# Nanobody variants against a BrnT family toxin

The target is a bacterial BrnT family toxin.

Target sequence: MRYSWDEKKARINFEKHGIRFEEAQVIWSDPFAIEFLDSEEILKEERYLRIGINPARGTLLVVYCERDDGETIRIISARRATSFERQTYEKELRS

Starting nanobody, numbered sequentially along the chain: QVQLQESGGGLVQAGGSLRLSCAASGSDISFYNMGWYRQAPGKEREFVAGIDIDGTTLYADSVKGRFTISRDNDTVYLQMNSLKPEDTAVYYCAARDGRYRHVYGGKVYWGQGTQVTVSS

The predicted pose of the binder on its target:
């Protein structure tokens, strides 16, 4: 599995949310992360939301898409999950 | 259905070691992401360690460097070294199919738990 991103967008994301895309990448090591389809309609490229843990940063929400037939994860944005999103993650573990 | 059974818990002195095992039945767990969680009395259940189907691991900061998760085809293990009284908890094994993207996450299967008590 490979990871990629636009470096300018990574800098903007860090300025806005305080999360480096290298930190966001860690949630792909969370074996119990959950995923949602971000778009109801495919306009150009499907985007997904992933909620998972980074032990140093807590629960993160990461927007991404896939490239190269799923061999590459392209990170688009990352931030800390809201209380509601974190509760959703915790609820899925229990169900 | 996957059924998980933890073993290897017990009473140990601070600084000691224990090795937990989580045996699976009902399905081949080689295609499952596996993890260990723990819950102390009066506290929320917390993540301890995880391992995916490719062998990639993740650890809670509180156990990093002391605990090691590993797996074979039928069993996942948690080697716990340098145990501290704050590691006292019921330890639970968890499993989820790791082969497919799940739009919401997929079903998580849980074991019954094994008690670990670390005395000072």
């Amino acid at each position: 599995m490979r990871y990629s991103w636009d470096e300018k967008k990574a800098r903007i994301n860090f300025e806005k949310h305080g999360i480096r895309f290298e930190e966001a990448q860690v949630i792909w090591s969370d074996p119990f992360a959950i995923e949602f389809l971000d778009s109801e309609e495919i306009l150009k490229e499907e985007r997904y939301l992933r909620i998972g843990i980074n032990p140093a940063r807590g629960t993160l929400l990461v927007v991404y898409c896939e490239r190269d037939d799923g061999e590459t994860i392209r990170i688009i944005s990352a931030r800390r999950a809201t209380s509601f999103e974190r509760q959703t993650y915790e609820k899925e573990l229990r169900s | 259905q996957v059924q998980l059974q933890e073993s290897g818990g017990g009473l140990v002195q601070a600084g000691g070691s224990l090795r937990l095992s989580c045996a699976a039945s009902g399905s081949d767990i080689s295609f499952y992401n596996m993890g260990w969680y723990r819950q102390a009395p009066g506290k929320e259940r917390e993540f301890v360690a995880g391992i995916d189907i490719d062998g990639t691991t993740l650890y809670a900061d509180s156990v990093k460097g002391r605990f090691t998760i590993s797996r074979d085809n039928d069993t996942v293990y948690l080697q716990m070294n340098s145990l501290k009284p704050e590691d006292t908890a019921v330890y639970y094994c968890a499993a989820r199919d790791g082969r497919y993207r799940h739009v919401y996450g997929g079903k998580v299967y849980w074991g019954q738990g094994t008690q670990v008590t670390v005395s000072s």

All structures and binding outcomes here come from prediction, and none has been measured.

## 1. Ile51 to Trp and Leu58 to Val

What happens when two CDR2 residues of the starting design, the first parent, change together? Ile51 grazes the target's Pro31, while Leu58 rests against its Ser29, Asp30, Ile53 and Pro55.

Prediction: Predicted affinity decreases sharply, and the parent stays. No reliable binding pose emerges. Trp may crowd the loop, or the shorter Val may fall short of the target, but the effects cannot be separated.

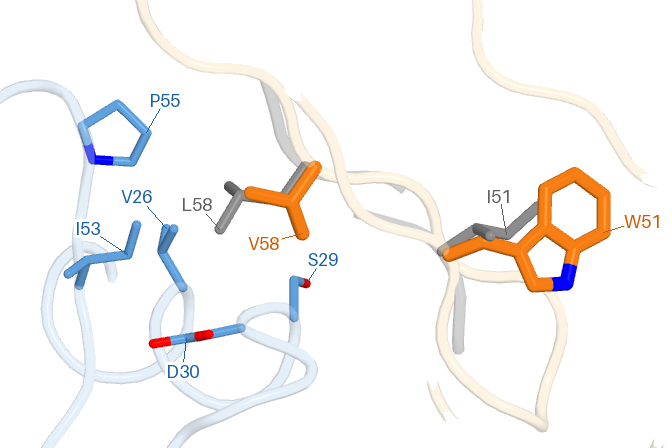
Ile51 to Trp and Leu58 to Val, overlaid on the parent's pose near Ser29, Ile53 and Pro55, with old side chains gray, new ones orange and target residues blue. Only one of the repeated predictions is pictured each time, with dashes for its possible hydrogen bonds; a bond that most other predictions lack is treated as absent in the text.

## 2. Tyr100 to Glu and Val103 to Ser

How does a more polar CDR3 fare? Tyr100 has no lasting contact with the target, and Val103 forms a backbone hydrogen bond with the target's Phe36.

Prediction: This variant is a better predicted binder and becomes the parent. Glu100 also stays clear of the target, Ser103 only brushes its Glu35, and the backbone bonds from nanobody positions 103 and 104 disappear. These contacts do not explain the gain, and neither replacement can be credited alone.

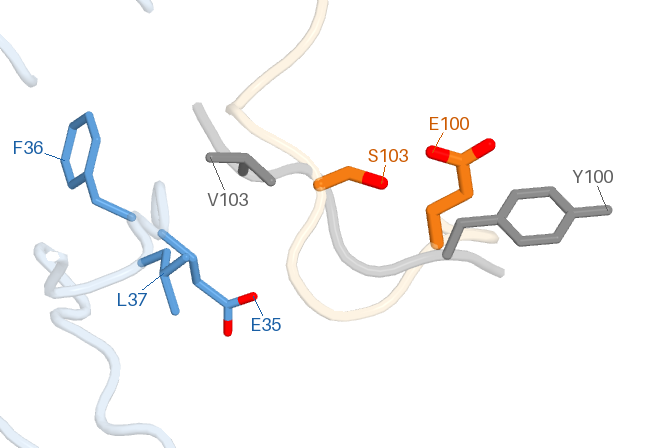
Tyr100 to Glu and Val103 to Ser, with the target's Glu35, Phe36 and Leu37.

## 3. Asp28 to Thr

Does a CDR1 residue with no regular target contact matter when it loses its charge?

Prediction: Predicted affinity increases, and Thr28 is carried forward. It makes no consistent contact either, so any explanation is indirect. It might alter the loop's shape or ease repulsion from acidic target residues.

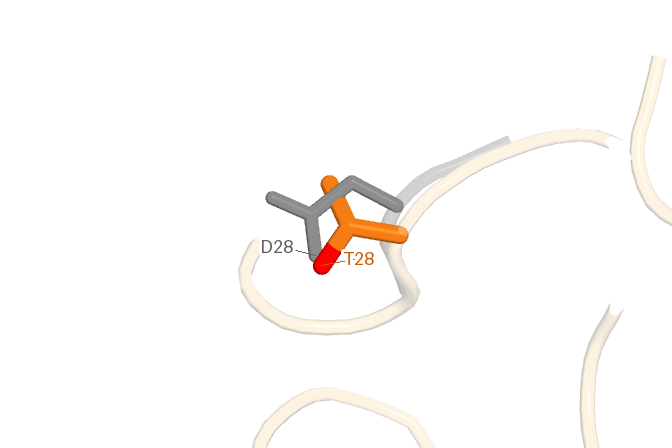
Asp28 to Thr, with no target residue near enough to draw.

## 4. Leu58 to Phe

What does an aromatic ring do where the nanobody's Leu58 meets the target's Ser29, Asp30, Ile53 and Pro55?

Prediction: The replacement is predicted to destabilize the complex severely and is dropped. The nanobody's placement becomes uncertain. Phe is hydrophobic like Leu, so its larger, flatter shape is the likely difficulty.

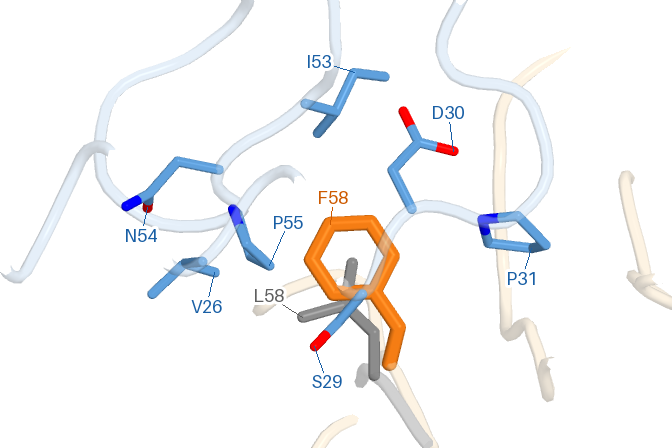
Leu58 to Phe beside the target's Ser29, Asp30, Ile53 and Pro55.

## 5. Gly50 to Leu

Gly50, in CDR2, makes glancing contact with the target's Pro31. What follows from giving it a hydrophobic side chain?

Prediction: The variant is a much poorer predicted binder, so Gly stays. No dependable pose is found. The absence of a side chain here probably leaves room for the target's Pro31 loop to approach.

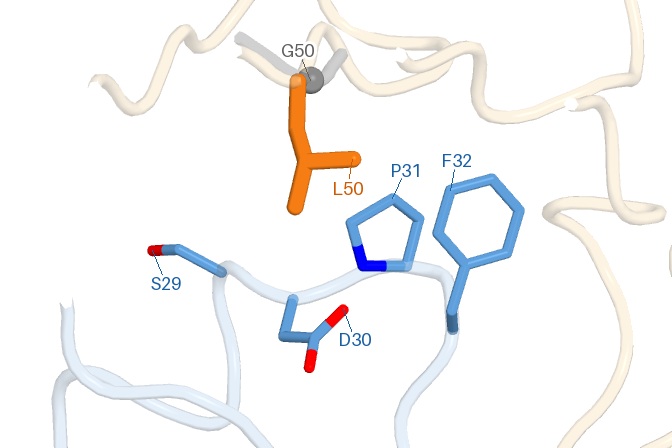
Gly50 to Leu near the target's Asp30, Pro31 and Phe32.

## 6. Ser103 to Ile

How does a branched, nonpolar residue compare with CDR3's Ser103, which lightly touches the target's Glu35 and Phe36?

Prediction: Predicted affinity decreases, and Ser is kept. Ile103 only skims Glu35. It seems to add hydrophobic bulk beside a charged group without finding a surface to bury it against.

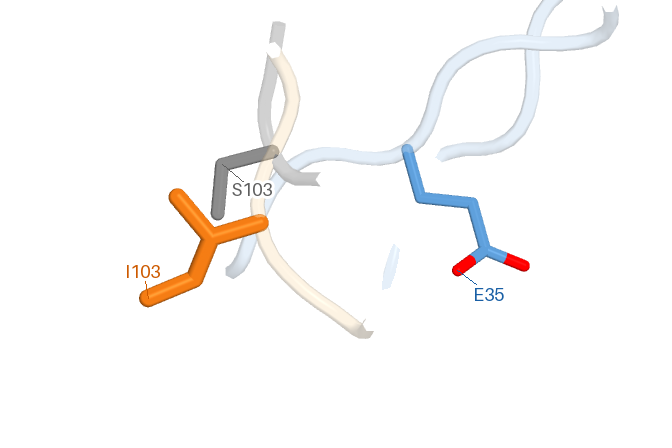
Ser103 to Ile next to the target's Glu35.

## 7. Arg101 to Glu

Arg101, in CDR3, forms a salt bridge with the target's Glu66. What does reversing its charge do?

Prediction: This is a far poorer predicted binder, and the parent stands. The modelled complex has no trustworthy arrangement. Glu cannot make that salt bridge and would bring negative charge toward an acidic patch, which plausibly accounts for the loss.

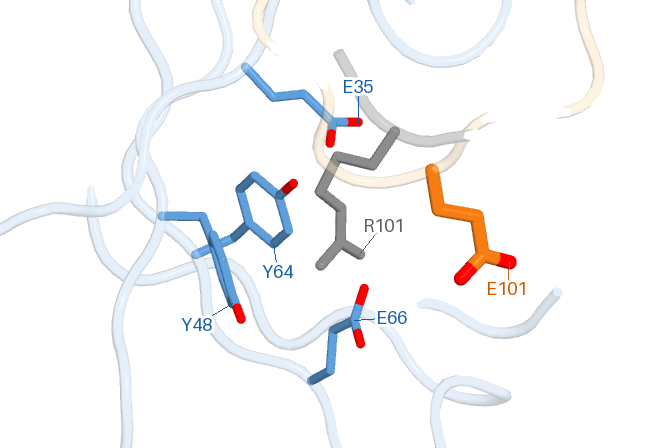
Arg101 to Glu with the target's Glu35, Tyr48, Tyr64 and Glu66.

## 8. Arg101 to Ser and Val108 to Thr

What comes of placing small hydroxyl-bearing residues at two CDR3 sites? Arg101 pairs with the target's Glu66. Val108 lies against its Phe32 and Leu93 and hydrogen-bonds through the backbone to Ser95.

Prediction: Together the replacements are predicted to destabilize the complex greatly, and neither is kept. The pose is unresolved. Ser gives up the salt bridge and Thr puts a polar group in a hydrophobic contact, so either or both could be responsible.

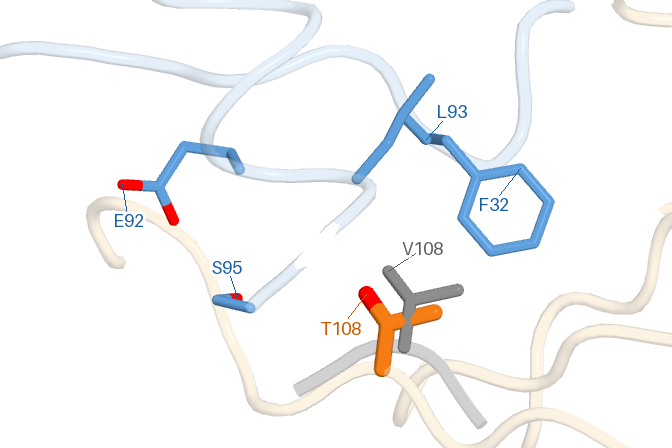
Val108 to Thr, one of the pair, near the target's Phe32, Leu93 and Ser95.

## 9. Arg96 to Asp

CDR3's Arg96 hydrogen-bonds to the backbone of the target's Pro31, Phe32 and Ala33, and also leans on Phe32. How does a short acid behave here?

Prediction: Predicted affinity decreases steeply, and Arg remains. No credible pose is obtained. Arg can reach backbone carbonyl oxygens and donate hydrogen bonds to them, whereas Asp has neither the length nor the donors, a likely cause of the drop.

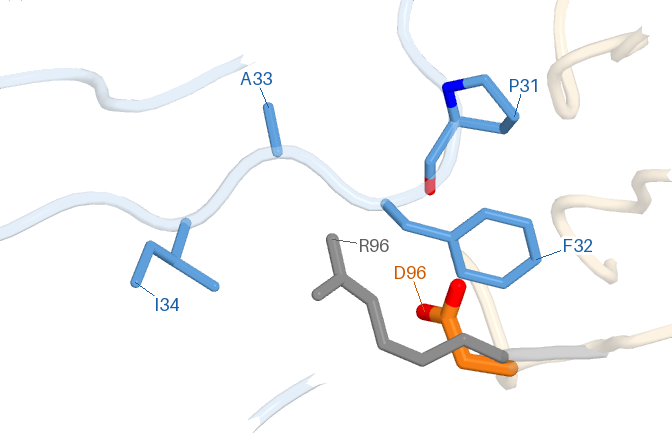
Arg96 to Asp, overlaid on the parent's pose beside the target's Pro31, Phe32 and Ala33.

## 10. Tyr104 to Ala

In CDR3, Tyr104 sits against the target's Phe36. What is the effect of removing its ring?

Prediction: Predicted affinity is essentially unchanged, and the parent keeps Tyr. Ala104 still meets Phe36 and also touches the target's Glu92. The ring therefore appears to contribute little.

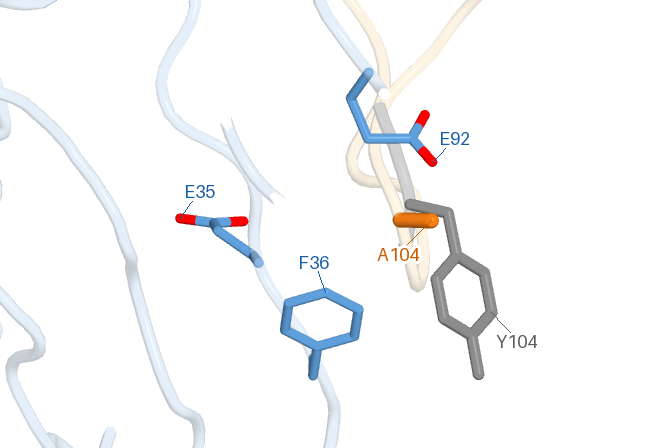
Tyr104 to Ala with the target's Glu35, Phe36 and Glu92.

## 11. Ser103 to Arg

What if the nanobody's Ser103, in light contact with the target's Glu35 and Phe36, becomes long and positively charged?

Prediction: The result is a poorer predicted binder, which is set aside. Arg103 brushes the target's Glu35, Phe36, Leu37, Glu46 and Tyr48 but forms no salt bridge. Nearby acids apparently do not repay a large, flexible side chain that fails to pair with them.

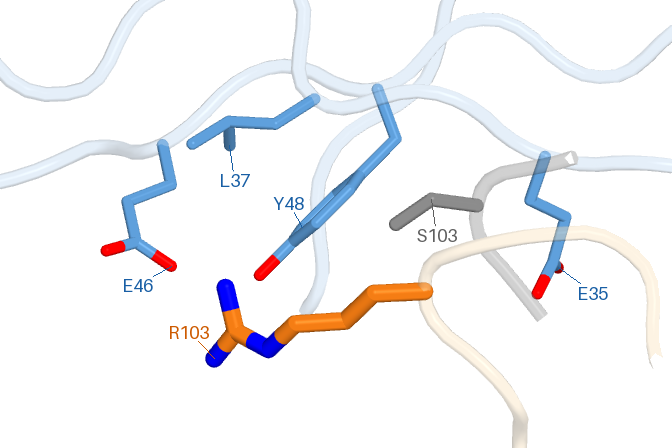
Ser103 to Arg among the target's Glu35, Leu37, Glu46 and Tyr48.

## 12. Ile51 to Pro

Ile51 has only marginal contact with the target's Pro31. How does CDR2 respond to proline at this position?

Prediction: The complex is predicted to be strongly destabilized, so Ile stays. The nanobody has no well-defined position on the target. Pro restricts the backbone and removes an amide hydrogen. Ile51 may chiefly support CDR2's shape, which would also fit the earlier variant containing Trp51.

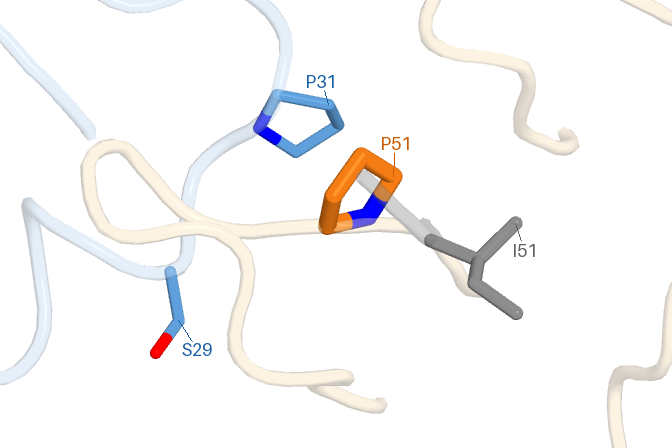
Ile51 to Pro, overlaid on the parent's pose near the target's Ser29 and Pro31.

## 13. Gly50 to Tyr

How does an aromatic residue with a polar tip fare in place of the nanobody's Gly50, which just reaches the target's Pro31?

Prediction: Predicted affinity decreases greatly, and Gly is retained. Tyr, like Leu, yields no convincing pose. Their shared bulk suggests a lack of space, although smaller replacements remain untested.

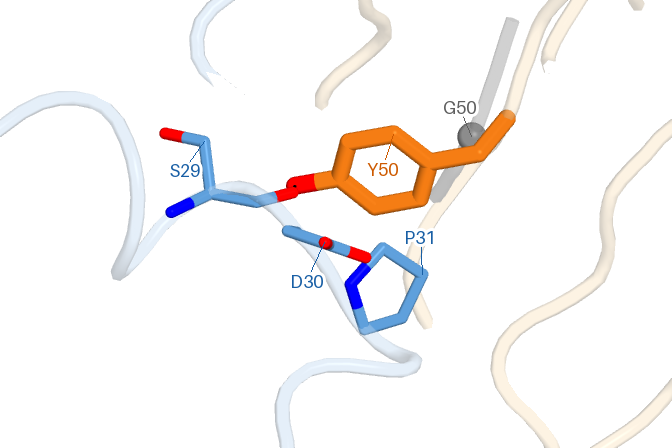
Gly50 to Tyr near the target's Ser29, Asp30 and Pro31.

## 14. Arg101 to Asp and Ser103 to Lys

What happens when position 101 turns acidic and position 103 turns basic? In the parent, Arg101 bridges to the target's Glu66, and Ser103 grazes its Glu35 and Phe36.

Prediction: This variant is a poorer predicted binder and is not adopted. Asp101 has no lasting target contact, Lys103 settles against the target's Tyr48, and the nanobody's Glu44 gains a salt bridge with the target's Arg86. These new contacts may explain why the loss is milder than in the other variants lacking Arg101, though no variant isolates their effect.

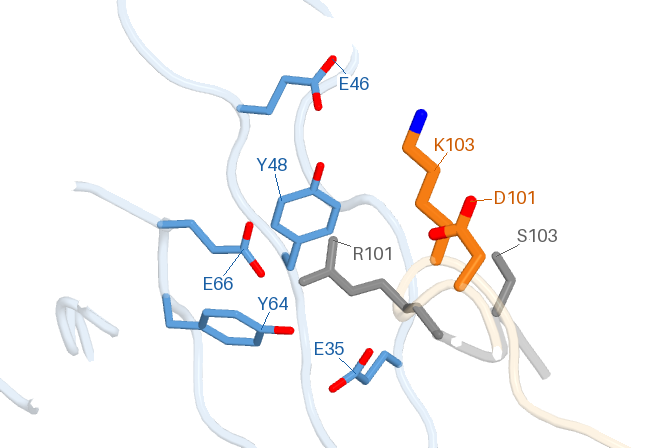
Arg101 to Asp and Ser103 to Lys with the target's Glu35, Tyr48 and Glu66.

## 15. Ala94 to Trp

Ala94, at the base of CDR3, touches the target's Phe32. What does a large aromatic side chain do in its place?

Prediction: A much poorer predicted binder results, and Ala stays. No reliable pose is found. The nanobody's Tyr37, Arg96 and Val108 also contact Phe32, so Trp probably fills the space that the target's ring needs.

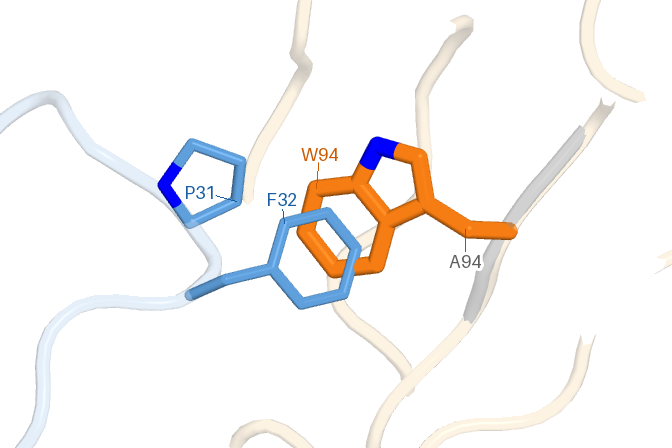
Ala94 to Trp, overlaid on the parent's pose beside the target's Pro31 and Phe32.

## 16. Leu58 to Ile

Does it matter where the side chain branches as the nanobody's Leu58 nestles against the target's Ser29, Asp30, Ile53 and Pro55?

Prediction: Predicted affinity decreases sharply, and Leu is kept. The binding arrangement becomes uncertain even though Ile has the same size. Along with the Phe variant and the pair containing Val58, this suggests that the site depends on Leu's particular shape.

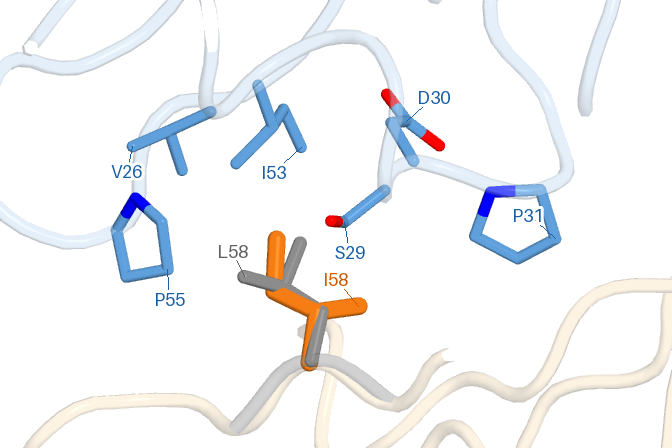
Leu58 to Ile with the target's Ser29, Asp30, Ile53 and Pro55.

## 17. Glu100 to Arg

What does a charge reversal do at CDR3's Glu100, which has no consistent contact with the target?

Prediction: It is predicted to destabilize the complex substantially, so Glu remains. Arg100 makes no steady contact either, leaving the loss unexplained by the interface. One possibility is that a positive charge beside the nanobody's Arg99 and Arg101 disturbs the loop.

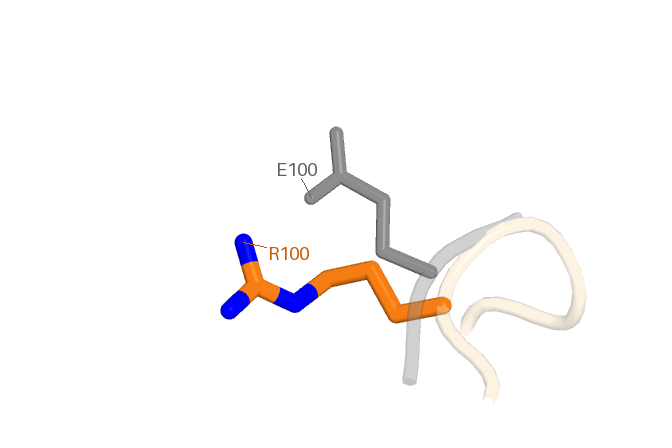
Glu100 to Arg, with no target residue close enough to show.

## 18. Asp52 to Asn

CDR2's Asp52 makes no persistent target contact. What changes when its acid becomes an amide of similar size?

Prediction: The variant is a far better predicted binder and becomes the parent. Asn52 hydrogen-bonds to the backbone of the target's Ser29 and rests on Pro31, while the nanobody's His102 gains contact with the target's Tyr48. The likely reason is that Asn can donate a hydrogen bond to a carbonyl, which charged Asp cannot. It may also relieve repulsion from the target's Asp30.

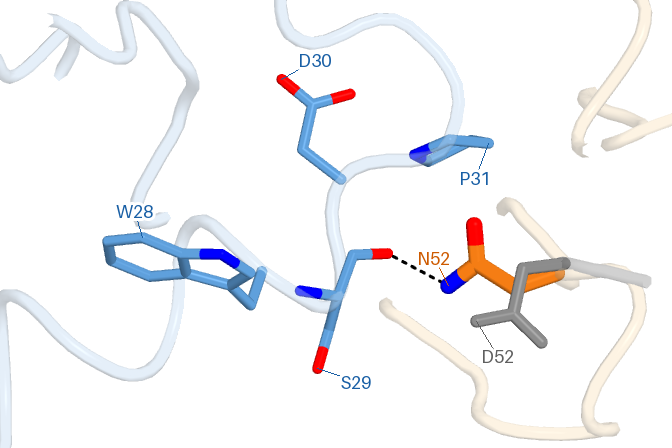
Asp52 to Asn beside the target's Trp28, Ser29, Asp30 and Pro31.

## 19. Glu100 to Tyr and Ser103 to Asp

How does the nanobody fare with Tyr restored at position 100 and an acid at 103? Glu100 has no regular target contact, and Ser103 lightly touches the target's Glu35.

Prediction: Predicted affinity stays about level, and the parent is retained. Tyr100 remains away from the target, while Asp103 forms a backbone-to-backbone hydrogen bond with Glu35. The replacements may each matter little, or they may offset one another.

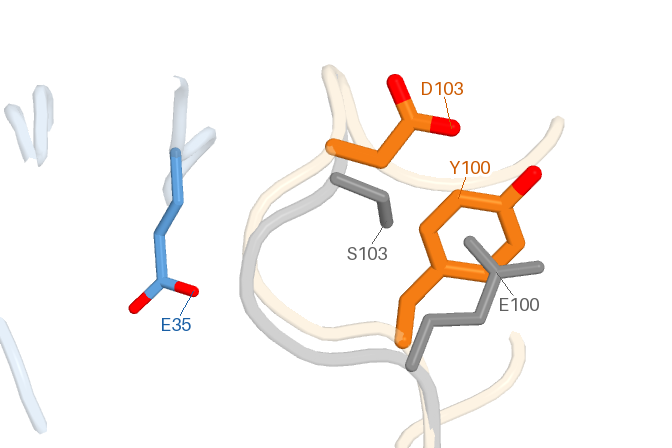
Glu100 to Tyr and Ser103 to Asp, with the target's Glu35.

## What this target wants from a binder

The best design comes from variant 18 and carries Asp28 to Thr, Asp52 to Asn, Tyr100 to Glu and Val103 to Ser. It is a far better predicted binder than the start, with a confidently modelled interface.

Final nanobody: QVQLQESGGGLVQAGGSLRLSCAASGSTISFYNMGWYRQAPGKEREFVAGINIDGTTLYADSVKGRFTISRDNDTVYLQMNSLKPEDTAVYYCAARDGRERHSYGGKVYWGQGTQVTVSS

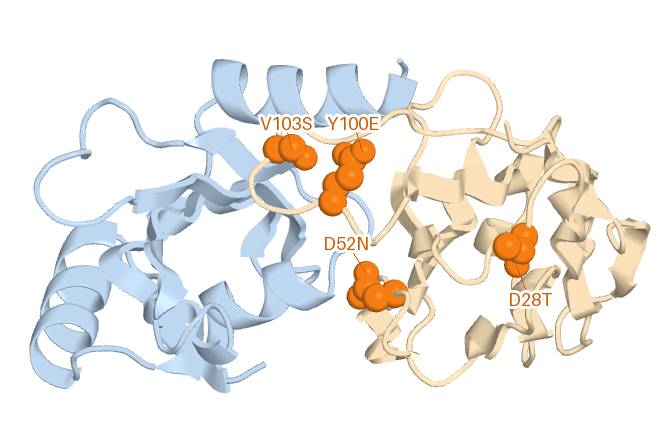
The whole final complex, with the target pale blue, the nanobody pale orange and side chains that differ from the start as orange spheres.

The predictions favor hydrogen-bond donors facing the backbone of the target's Ser29 to Ala33 loop, supplied by the nanobody's Asn33, Asn52 and Arg96. They also favor closely fitted hydrophobic contacts. The nanobody's Leu58 meets the target's Ile53 and Pro55, while its Tyr37, Ala94, Val108 and Trp110 together cover the target's Phe32 and Leu93, although Tyr37 and Trp110 are never varied. At the acidic patch, the preferred arrangement has the nanobody's Arg101 paired with the target's Glu66, and His102 contacting the target's Glu35, Tyr48 and Glu66.

Elsewhere on the nanobody, the predictions favor Thr over Asp at 28 and Ser over Ile or Arg at 103, and they allow Ala at 104. They argue against bulk at 50 or 94, Pro at 51, even a close relative of Leu at 58, Arg at 100, and acids at 52, 96 or 101.